# Tuning a minibinder against a Kaistiaceae cyclic nucleotide-binding domain

A glutamate flanked by isoleucines marks this site on the target, a cyclic nucleotide-binding domain-containing protein from Kaistiaceae. All structures here were modelled, and the binding outcomes are predictions drawn from them, not measurements.

Target: MEAREVLGRTSLFADVLSDRQLDALAARCKVYDVAPGRVLMAEGDFGASMFIIVDGKVDVTVAGTRHPNREVAMLGRGDIFGEISLMTGARRAATVVALEPSRVVEITKVALEAVLAGSPELLDRFGALLARRRAELDEIADNEHVRRILGVRTDEIVGAMRRLFGRG

Starting 82-residue binder: MLRFRSLREARRYYRRLRRRVRGASPEEAERLFEEFLRALRALKRRNPERYSFYSPGANGREGYLFNRFQIVAFAEFNALLD

Predicted structure:
Amino acid sequence: MEAREVLGRTSLFADVLSDRQLDALAARCKVYDVAPGRVLMAEGDFGASMFIIVDGKVDVTVAGTRHPNREVAMLGRGDIFGEISLMTGARRAATVVALEPSRVVEITKVALEAVLAGSPELLDRFGALLARRRAELDEIADNEHVRRILGVRTDEIVGAMRRLFGRG
Amino acid sequence: MLRFRSLREARRYYRRLRRRVRGASPEEAERLFEEFLRALRALKRRNPERYSFYSPGANGREGYLFNRFQIVAFAEFNALLD
């Protein structure tokens, strides 16, 4: 129930998946609370999940962010993270830690794979959406270091997804 | 004070900021970038339904782009401090 409402409000899924497909994905998602200080993903790891923040706040940190008085990127209600590494197999681009009690929907590779299985058309629509969104960021992120943090290049996304999910 | 009315405006400013920072001292670059990040967070705070995926209506694309743009800007800032 809760996962379904969250997915239906999340354009990454709602713009691509039918109501039936959203139901199927929601049935396979996990919804849970996380305590402050919980590491939800670590930079450099391979990702098996992505997350949608239902409530709370998380801190996004990348290598070289060790200054204690610097403001860091914060994500809150309605934000997502981990989607690129999950969908393409790229390593995590950042470390994400809960700053306060938070509630998340976790979508695993297995859950997503189950919904994408047997539908090359659906897989391609997801790839195209991610590629479009990545390309919009490329226009403003010419720094090679930053481009590496964003993960795979725009022209590699569809192929990476096909390699990762297309075997079914 | 630096203030953006939209994500498009912030992205245009960011492109100019990147060029300016290349010629700046580390202290000036840090000040400029902190000012920019503060203005960007304020834009989201003033328009939470526009810049969040978890919002009724068709604003999810902008929310996604805003969310990722924050990460890009922060990563660029950290690269300057290495």
């Amino acid at each position: 129930m809760e996962a379904r409402e969250v997915l239906g409000r999340t354009s990454l899924f709602a713009d691509v998946l039918s109501d039936r497909q959203l139901d199927a994905l929601a049935a396979r998602c996990k919804v849970y609370d996380v305590a402050p200080g919980r590491v939800l993903m670590a930079e450099g790891d391979f990702g098996a999940s992505m997350f949608i923040i239902v409530d709370g706040k998380v801190d996004v940190t990348v290598a070289g962010t060790r200054h204690p008085n610097r403001e860091v990127a914060m994500l809150g209600r309605g934000d997502i993270f981990g989607e690129i590494s999950l969908m393409t197999g790229a390593r995590r681009a950042a470390t994400v830690v809960a700053l306060e009690p938070s509630r998340v929907v976790e979508i695993t590779k297995v859950a997503l794979e189950a919904v994408l299985a047997g539908s090359p058309e659906l897989l391609d629509r997801f790839g195209a959406l991610l590629a479009r969104r990545r390309a919009e960021l490329d226009e403003i992120a010419d720094n090679e270091h930053v481009r590496r943090i964003l993960g795979v290049r725009t022209d590699e996304i569809v192929g990476a997804m096909r390699r990762l999910f297309g075997r079914g | 004070m630096l203030r953006f009315r939209s994500l498009r405006e912030a992205r245009r400013y960011y492109r100019r900021l990147r060029r300016r920072v290349r010629g700046a001292s580390p202290e000036e670059a840090e000040r400029l970038f902190e000012e920019f990040l503060r203005a960007l967070r304020a834009l989201k705070r003033r328009n939470p339904e526009r810049y969040s995926f978890y919002s009724p209506g068709a604003n999810g694309r902008e929310g996604y782009l805003f969310n990722r743009f924050q990460i890009v800007a922060f990563a660029e800032f950290n690269a300057l401090l290495d």

Substituted residues belong to the binder, and their contact partners belong to the target.

## 1. Arg18 and Phe74

The first trial put lysine in place of Arg18, which grazed Asp142 from helix 1, and leucine in place of Phe74, which lay against Val62, Thr65, Val72 and Ala73 from helix 3. Predicted binding was essentially unchanged. Lys18 formed a salt bridge with Asp142 while Leu74 kept little contact, so gain and loss may have cancelled.

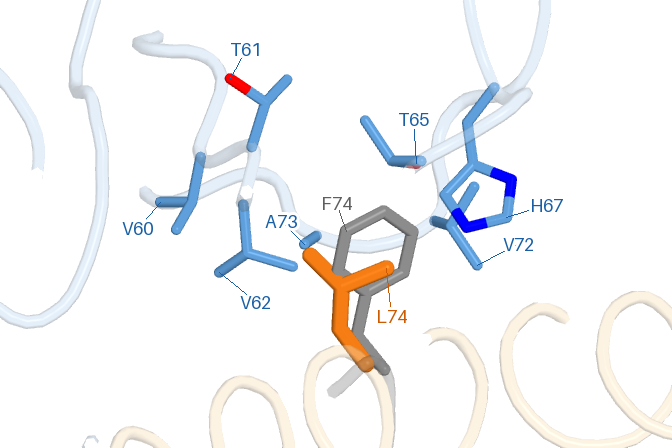
Leucine (orange) in place of Phe74 (gray), with target Val62, Val72 and Ala73 (blue). Here and below, any dashes link polar atoms that lie close in one sampled model; some don't hold up in repeat predictions, and the text doesn't count them.

## 2. Val72

Isoleucine went in place of Val72, a helix 3 residue touching Ala141, Val146 and Leu150. The predicted effect was neutral. The extra carbon reached Leu137, apparently too small a gain to matter.

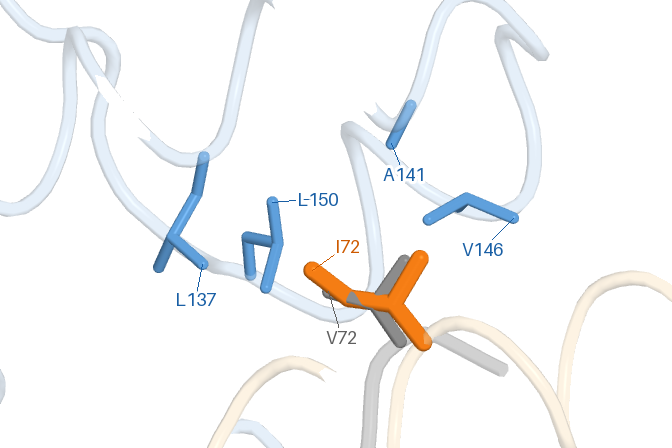
Isoleucine in place of Val72, among target Leu137, Ala141, Val146 and Leu150.

## 3. Phe53, Tyr54 and Ser55

The loop before helix 3 received serine in place of Phe53 and glycines in place of Tyr54 and Ser55. Phe53 had covered Asp79 and Ile80, Tyr54 had touched Val6, Arg9, Arg77 and Gly78, and Ser55 had brushed Arg9.

The modelled interaction got stronger, making this the current lead. Ser53 hydrogen-bonded to Asp79, and Gly54 kept a backbone bond to Gly78. Small residues probably suited a surface offering mainly polar partners.

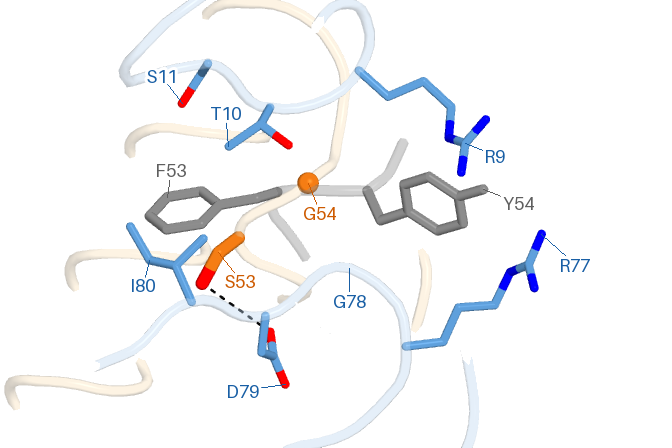
Serine and glycine in place of Phe53 and Tyr54, near target Arg9, Gly78 and Asp79.

## 4. Ala79

Glutamate was tried in place of Ala79, which skimmed Asn143 and His145 late in helix 3. Predicted binding stayed level. Glu79 leaned on His145, a contact perhaps too peripheral to count.

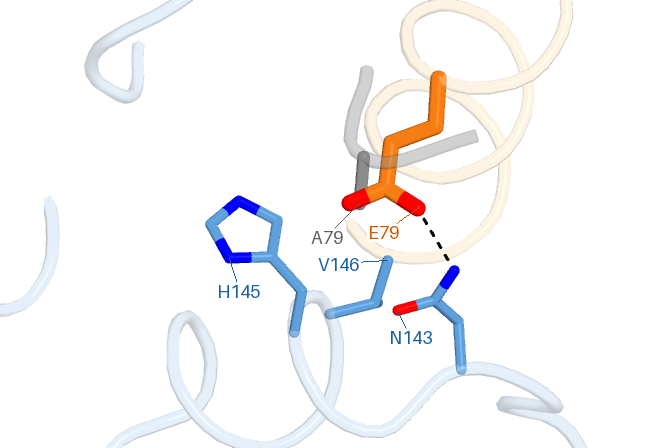
Glutamate in place of Ala79, near target Asn143 and His145.

## 5. Glu30 and Ile71

Aspartate went in place of helix 2's Glu30, which touched His67 and paired with Arg70, and lysine in place of helix 3's Ile71, which rested on Val60. Together they were expected to hurt. Asp30 lost the salt bridge, Lys71 met Val62 and Ala93, and binder Arg68 lost its bond to the Ile80 backbone. Either the lost bonds or a charge among nonpolar residues could be responsible.

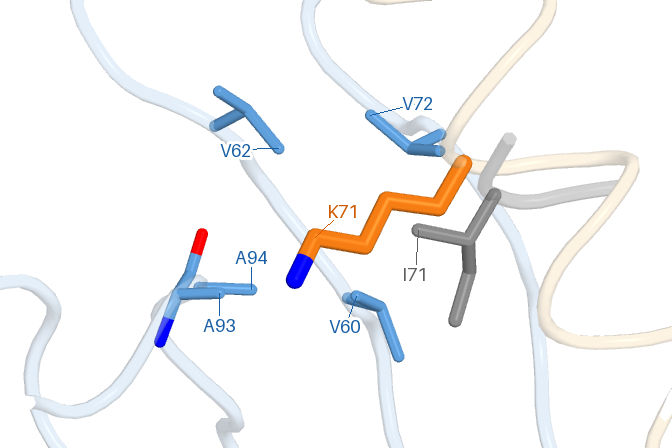
Lysine in place of Ile71, near target Val60, Val62 and Ala93.

## 6. Arg18 and Phe74

This trial put valine in place of Arg18, by now bonded to the Ile140 backbone, and leucine in place of Phe74, by now against Arg70 and Val72. The modelled interaction held steady. Val18 made no lasting contact and Leu74 kept Val72, suggesting that the arginine's bond was dispensable.

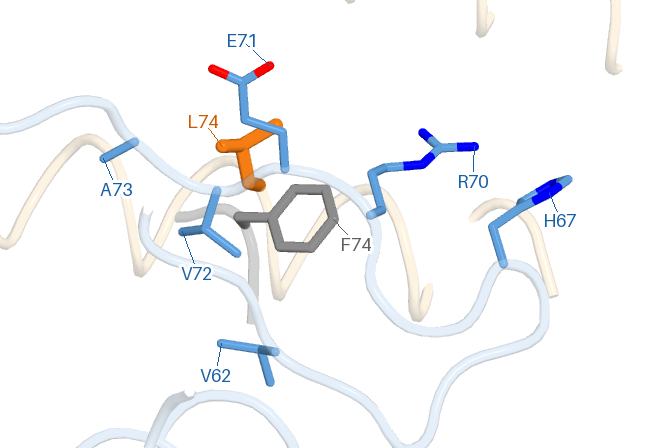
Leucine in place of Phe74, beside target Arg70 and Val72.

## 7. Leu65 and Phe74

Helix 3 took isoleucine in place of Leu65, which touched Glu136 and Leu137, and tyrosine in place of Phe74, which touched Arg70 and Val72. The pair was predicted to bind better and was carried forward. Both kept those partners, Ile65 added Arg133, and binder Arg11 gained a salt bridge with Glu136. A closer fit along that target helix may explain it, though neither substitution was tested alone.

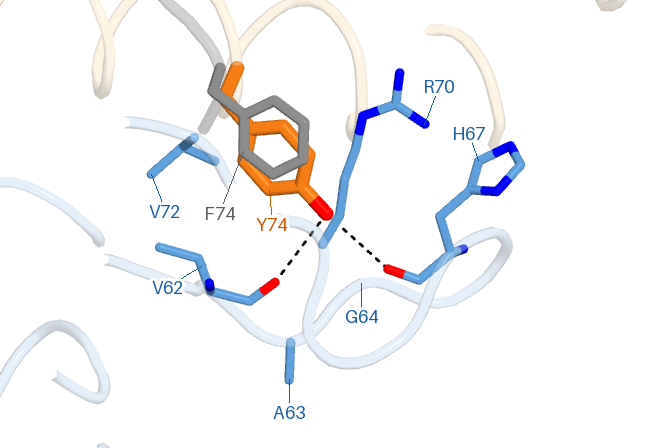
Tyrosine in place of Phe74, near target His67, Arg70 and Val72.

## 8. Tyr74

Next came aspartate in place of Tyr74, whose ring lay against Arg70 and Val72. Predicted binding was reduced. Asp74 paired with Arg70 and still touched Val72, but an exposed salt bridge probably could not replace a larger nonpolar surface.

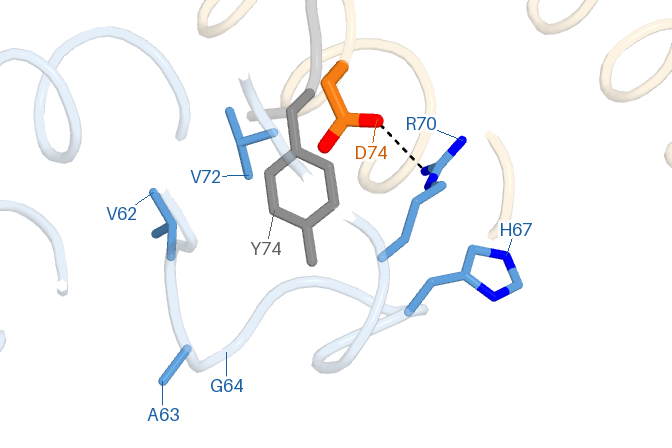
Aspartate in place of Tyr74, beside target Arg70 and Val72.

## 9. Tyr64 and Val72

Tryptophan went in place of helix 3's Tyr64, which touched Ile80 and Arg133 and hydrogen-bonded to Glu83, the site's landmark glutamate. With it came isoleucine in place of Val72, then against Val146 and Leu150.

The predicted effect was positive, and this became the current lead. Trp64 kept the tyrosine's contacts and added Ile84, Arg134 and Leu137, while Ile72 added Leu137, Ile140 and Ala141. Binder Gly54 and Gly55 also gained backbone bonds to Ser11. Since Ile72 alone had been neutral in the starting design, the larger ring was the likelier cause.

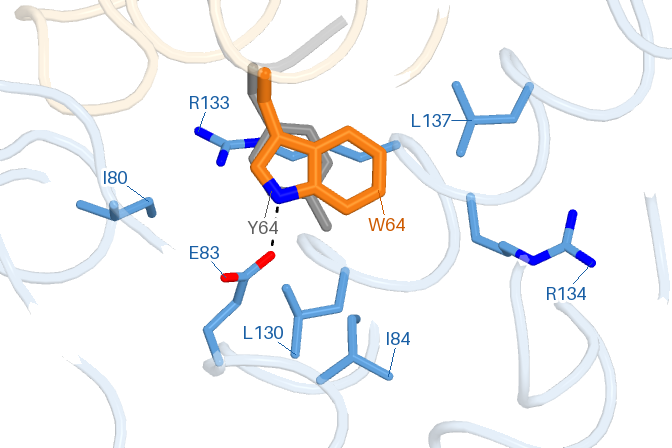
Tryptophan in place of Tyr64, among target Ile80, Glu83, Ile84 and Leu137.

## 10. Glu34 and Arg41

Helix 2 received tryptophan in place of Glu34, which had no stable partner, and serine in place of Arg41, which grazed Glu71 and Val72. The modelled interaction got weaker. Trp34 reached His67, Ser41 remained marginal, and binder Trp64 lost Arg134. These contacts offer no clear explanation.

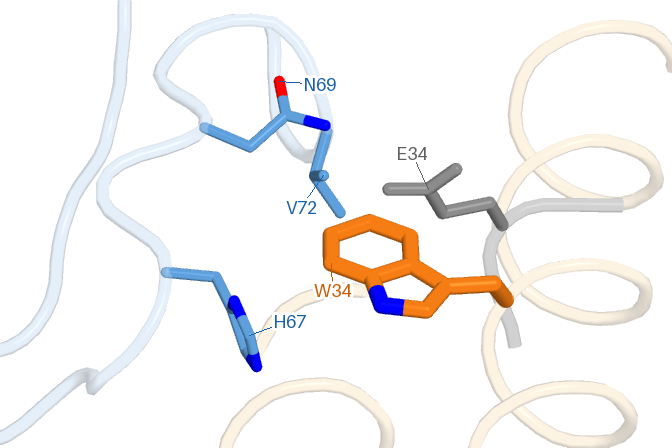
Tryptophan in place of Glu34, near target His67 and Asn69.

## 11. Gly55 and Glu76

Tyrosine was put in place of Gly55, whose backbone bonded to Ser11, and alanine in place of helix 3's Glu76, which touched Val146. This variant was predicted to bind worse. Neither new residue held a contact, and binder Lys44 lost its salt bridge with Asp79. The bulky ring may have displaced the loop, although the shortened side chain could share the blame.

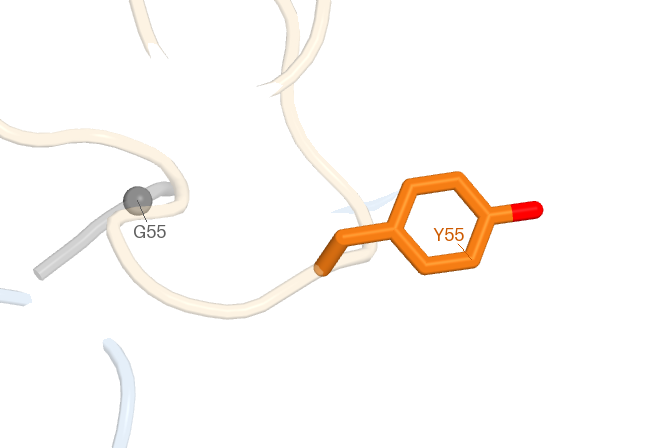
Tyrosine in place of Gly55, with the old binder overlaid on the new pose.

## 12. Tyr74 and Glu76

Valines went in place of Tyr74, then touching Thr65, His67 and Val72, and Glu76, which touched Val146. Predicted binding hardly moved. Val74 met Arg70 and Val72, and Val76 met His145, so a small nonpolar residue seemed adequate at binder position 74.

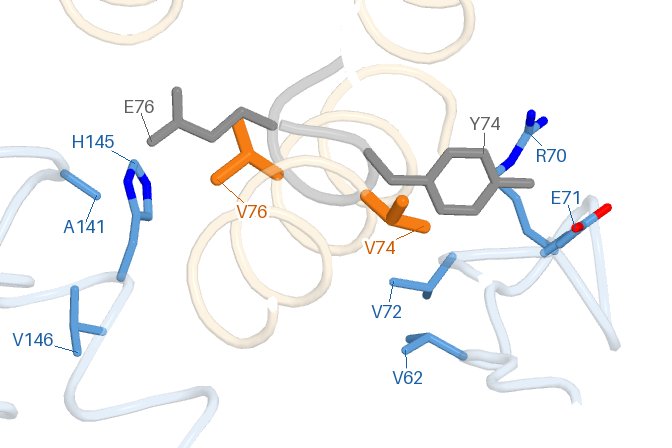
Valines in place of Tyr74 and Glu76, near target Arg70, Val72 and His145.

## 13. Ile65, Tyr74 and Asp82

Lysines went in place of Ile65, which lay on Arg133, Glu136 and Leu137, and Tyr74, which contacted Thr65, His67 and Val72. Glutamate also went in place of the terminal Asp82, which brushed Arg66.

The predicted effect was strongly negative. Lys65 only grazed Glu136, Lys74 shifted to Asn69, Glu82 skimmed Thr65, and binder Trp64 no longer pressed against Glu83. Putting charges at two packing positions probably loosened helix 3.

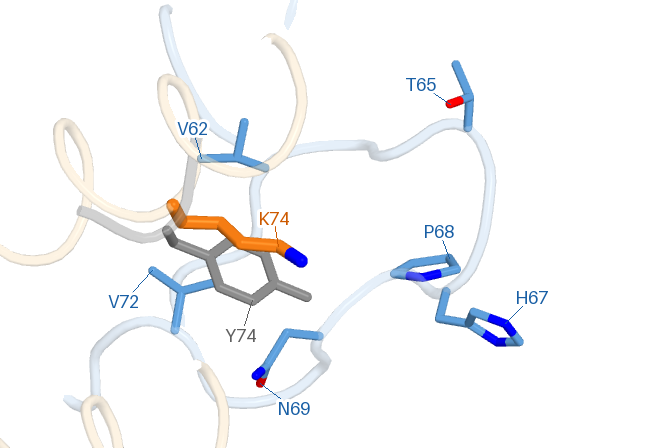
Lysine in place of Tyr74, near target His67, Asn69 and Val72.

## 14. Gly57

Phenylalanine was tried in place of Gly57, a loop residue lightly touching Ser11 and Asp15. It was expected to hurt. The ring found no steady partner, and binder Ser52, Gly54 and Gly55 lost hydrogen bonds to the target backbone at Gly78 and Ser11. The loop's shape may depend on glycine's backbone freedom.

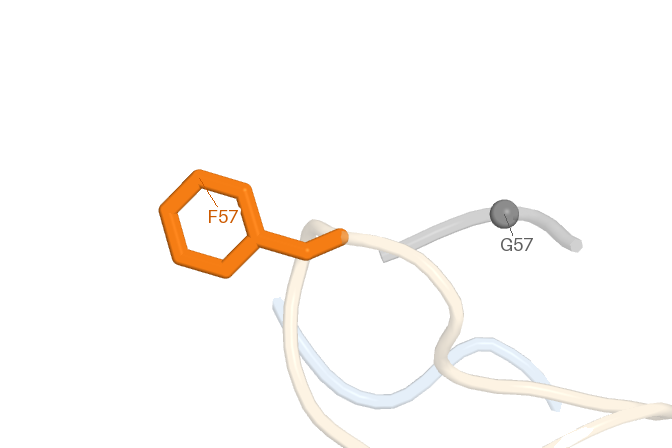
Phenylalanine in place of Gly57, with the old binder overlaid on the new pose.

## 15. Glu34

Aspartate went in place of Glu34, still without a stable partner. The modelled interaction was about as strong as before. Asp34 formed a salt bridge with Arg70, possibly offset by a lost backbone bond between binder Gly55 and target Ser11.

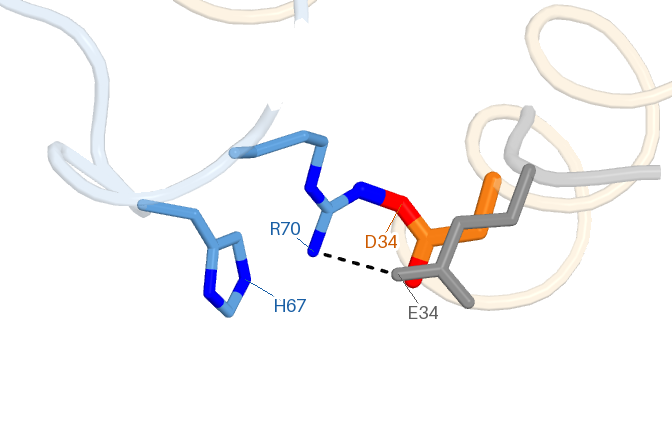
Aspartate in place of Glu34, near target His67 and Arg70.

## 16. Asn67

Helix 3 took aspartate in place of Asn67, which rested on Leu75. Predicted binding was improved, and the substitution joined the current lead. Asp67 kept Leu75 but sat near the like-charged Asp79, and binder Arg11 lost its salt bridge with Glu139. The contacts do not explain the gain.

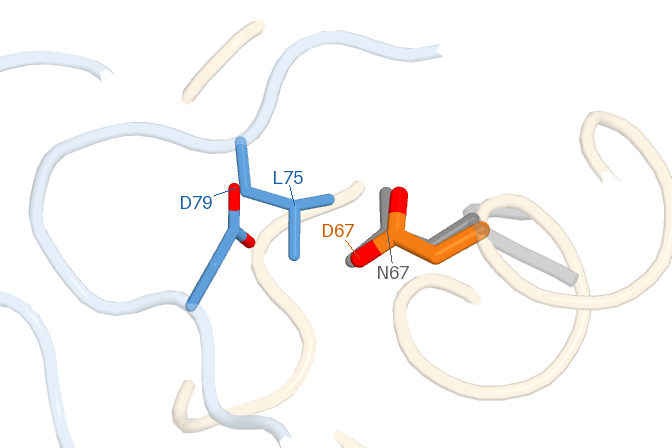
Aspartate in place of Asn67, beside target Leu75 and Asp79.

## 17. Gly55 and Arg61

Threonine went in place of Gly55, hydrogen-bonded to Ser11, and tryptophan in place of helix 3's Arg61, paired with Glu136. The modelled interaction got much weaker. Thr55 merely brushed Arg9 and Ser11, while Trp61 spread over Leu129, Arg132, Arg133 and Glu136. Binder Trp64 lost its packing against Glu83 and Ile84, suggesting that the new contacts came at the expense of more valuable ones.

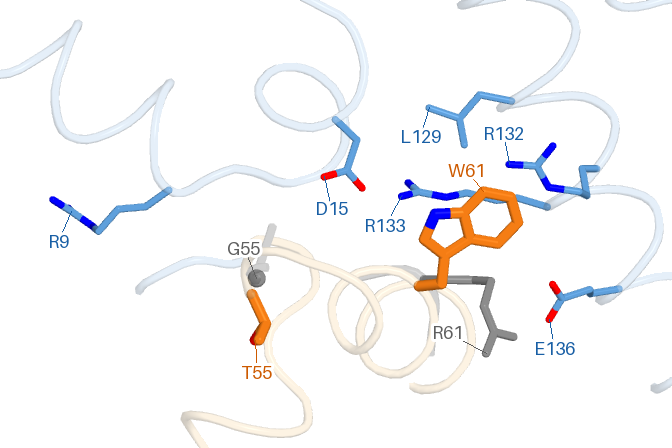
Tryptophan in place of Arg61 and threonine in place of Gly55, near target Arg9, Arg133 and Glu136.

## The best design

The design from trial 16 was the best overall, predicted to bind far better than the start. It carried Ser53, Gly54, Gly55, Trp64, Ile65, Asp67, Ile72 and Tyr74.

Final sequence: MLRFRSLREARRYYRRLRRRVRGASPEEAERLFEEFLRALRALKRRNPERYSSGGPGANGREGWIFDRFQIIAYAEFNALLD

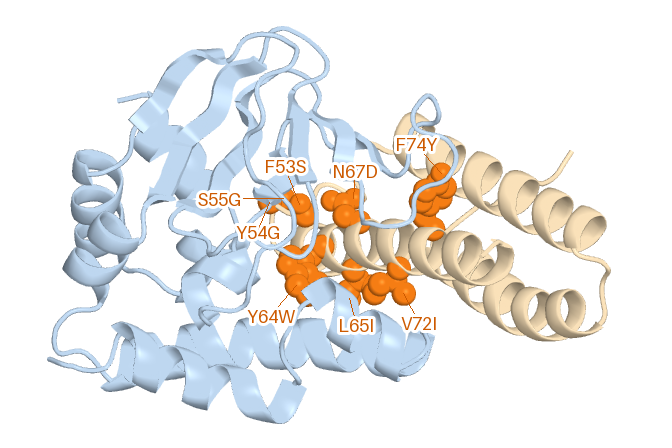
The final complex, with the target pale blue, the binder pale orange and the changed side chains as orange spheres.

## What this target wants

The predictions favored a binder anchored through helix 3. That meant tryptophan at 64 beside target Glu83, branched nonpolar residues at 65 and 72 around target Leu137, isoleucine at 71, and an aromatic or aliphatic residue at 74. Aspartate was preferred to asparagine at 67, for unclear reasons. Binder Lys44, Arg61 and Arg68 supplied salt bridges to target Asp79, Glu136 and Glu83, respectively.

They also favored small residues in the preceding loop, with serine at 53 and glycines at 54, 55 and 57, letting it hydrogen-bond to target Ser11, Gly78 and Asp79. Variants with bulk at 55 or 57, charge at 65, 71 or 74, or tryptophan at 34 or 61 were disfavored, although only Phe57 and Asp74 were tested alone. Extra salt bridges at the rim did not reliably improve predicted binding.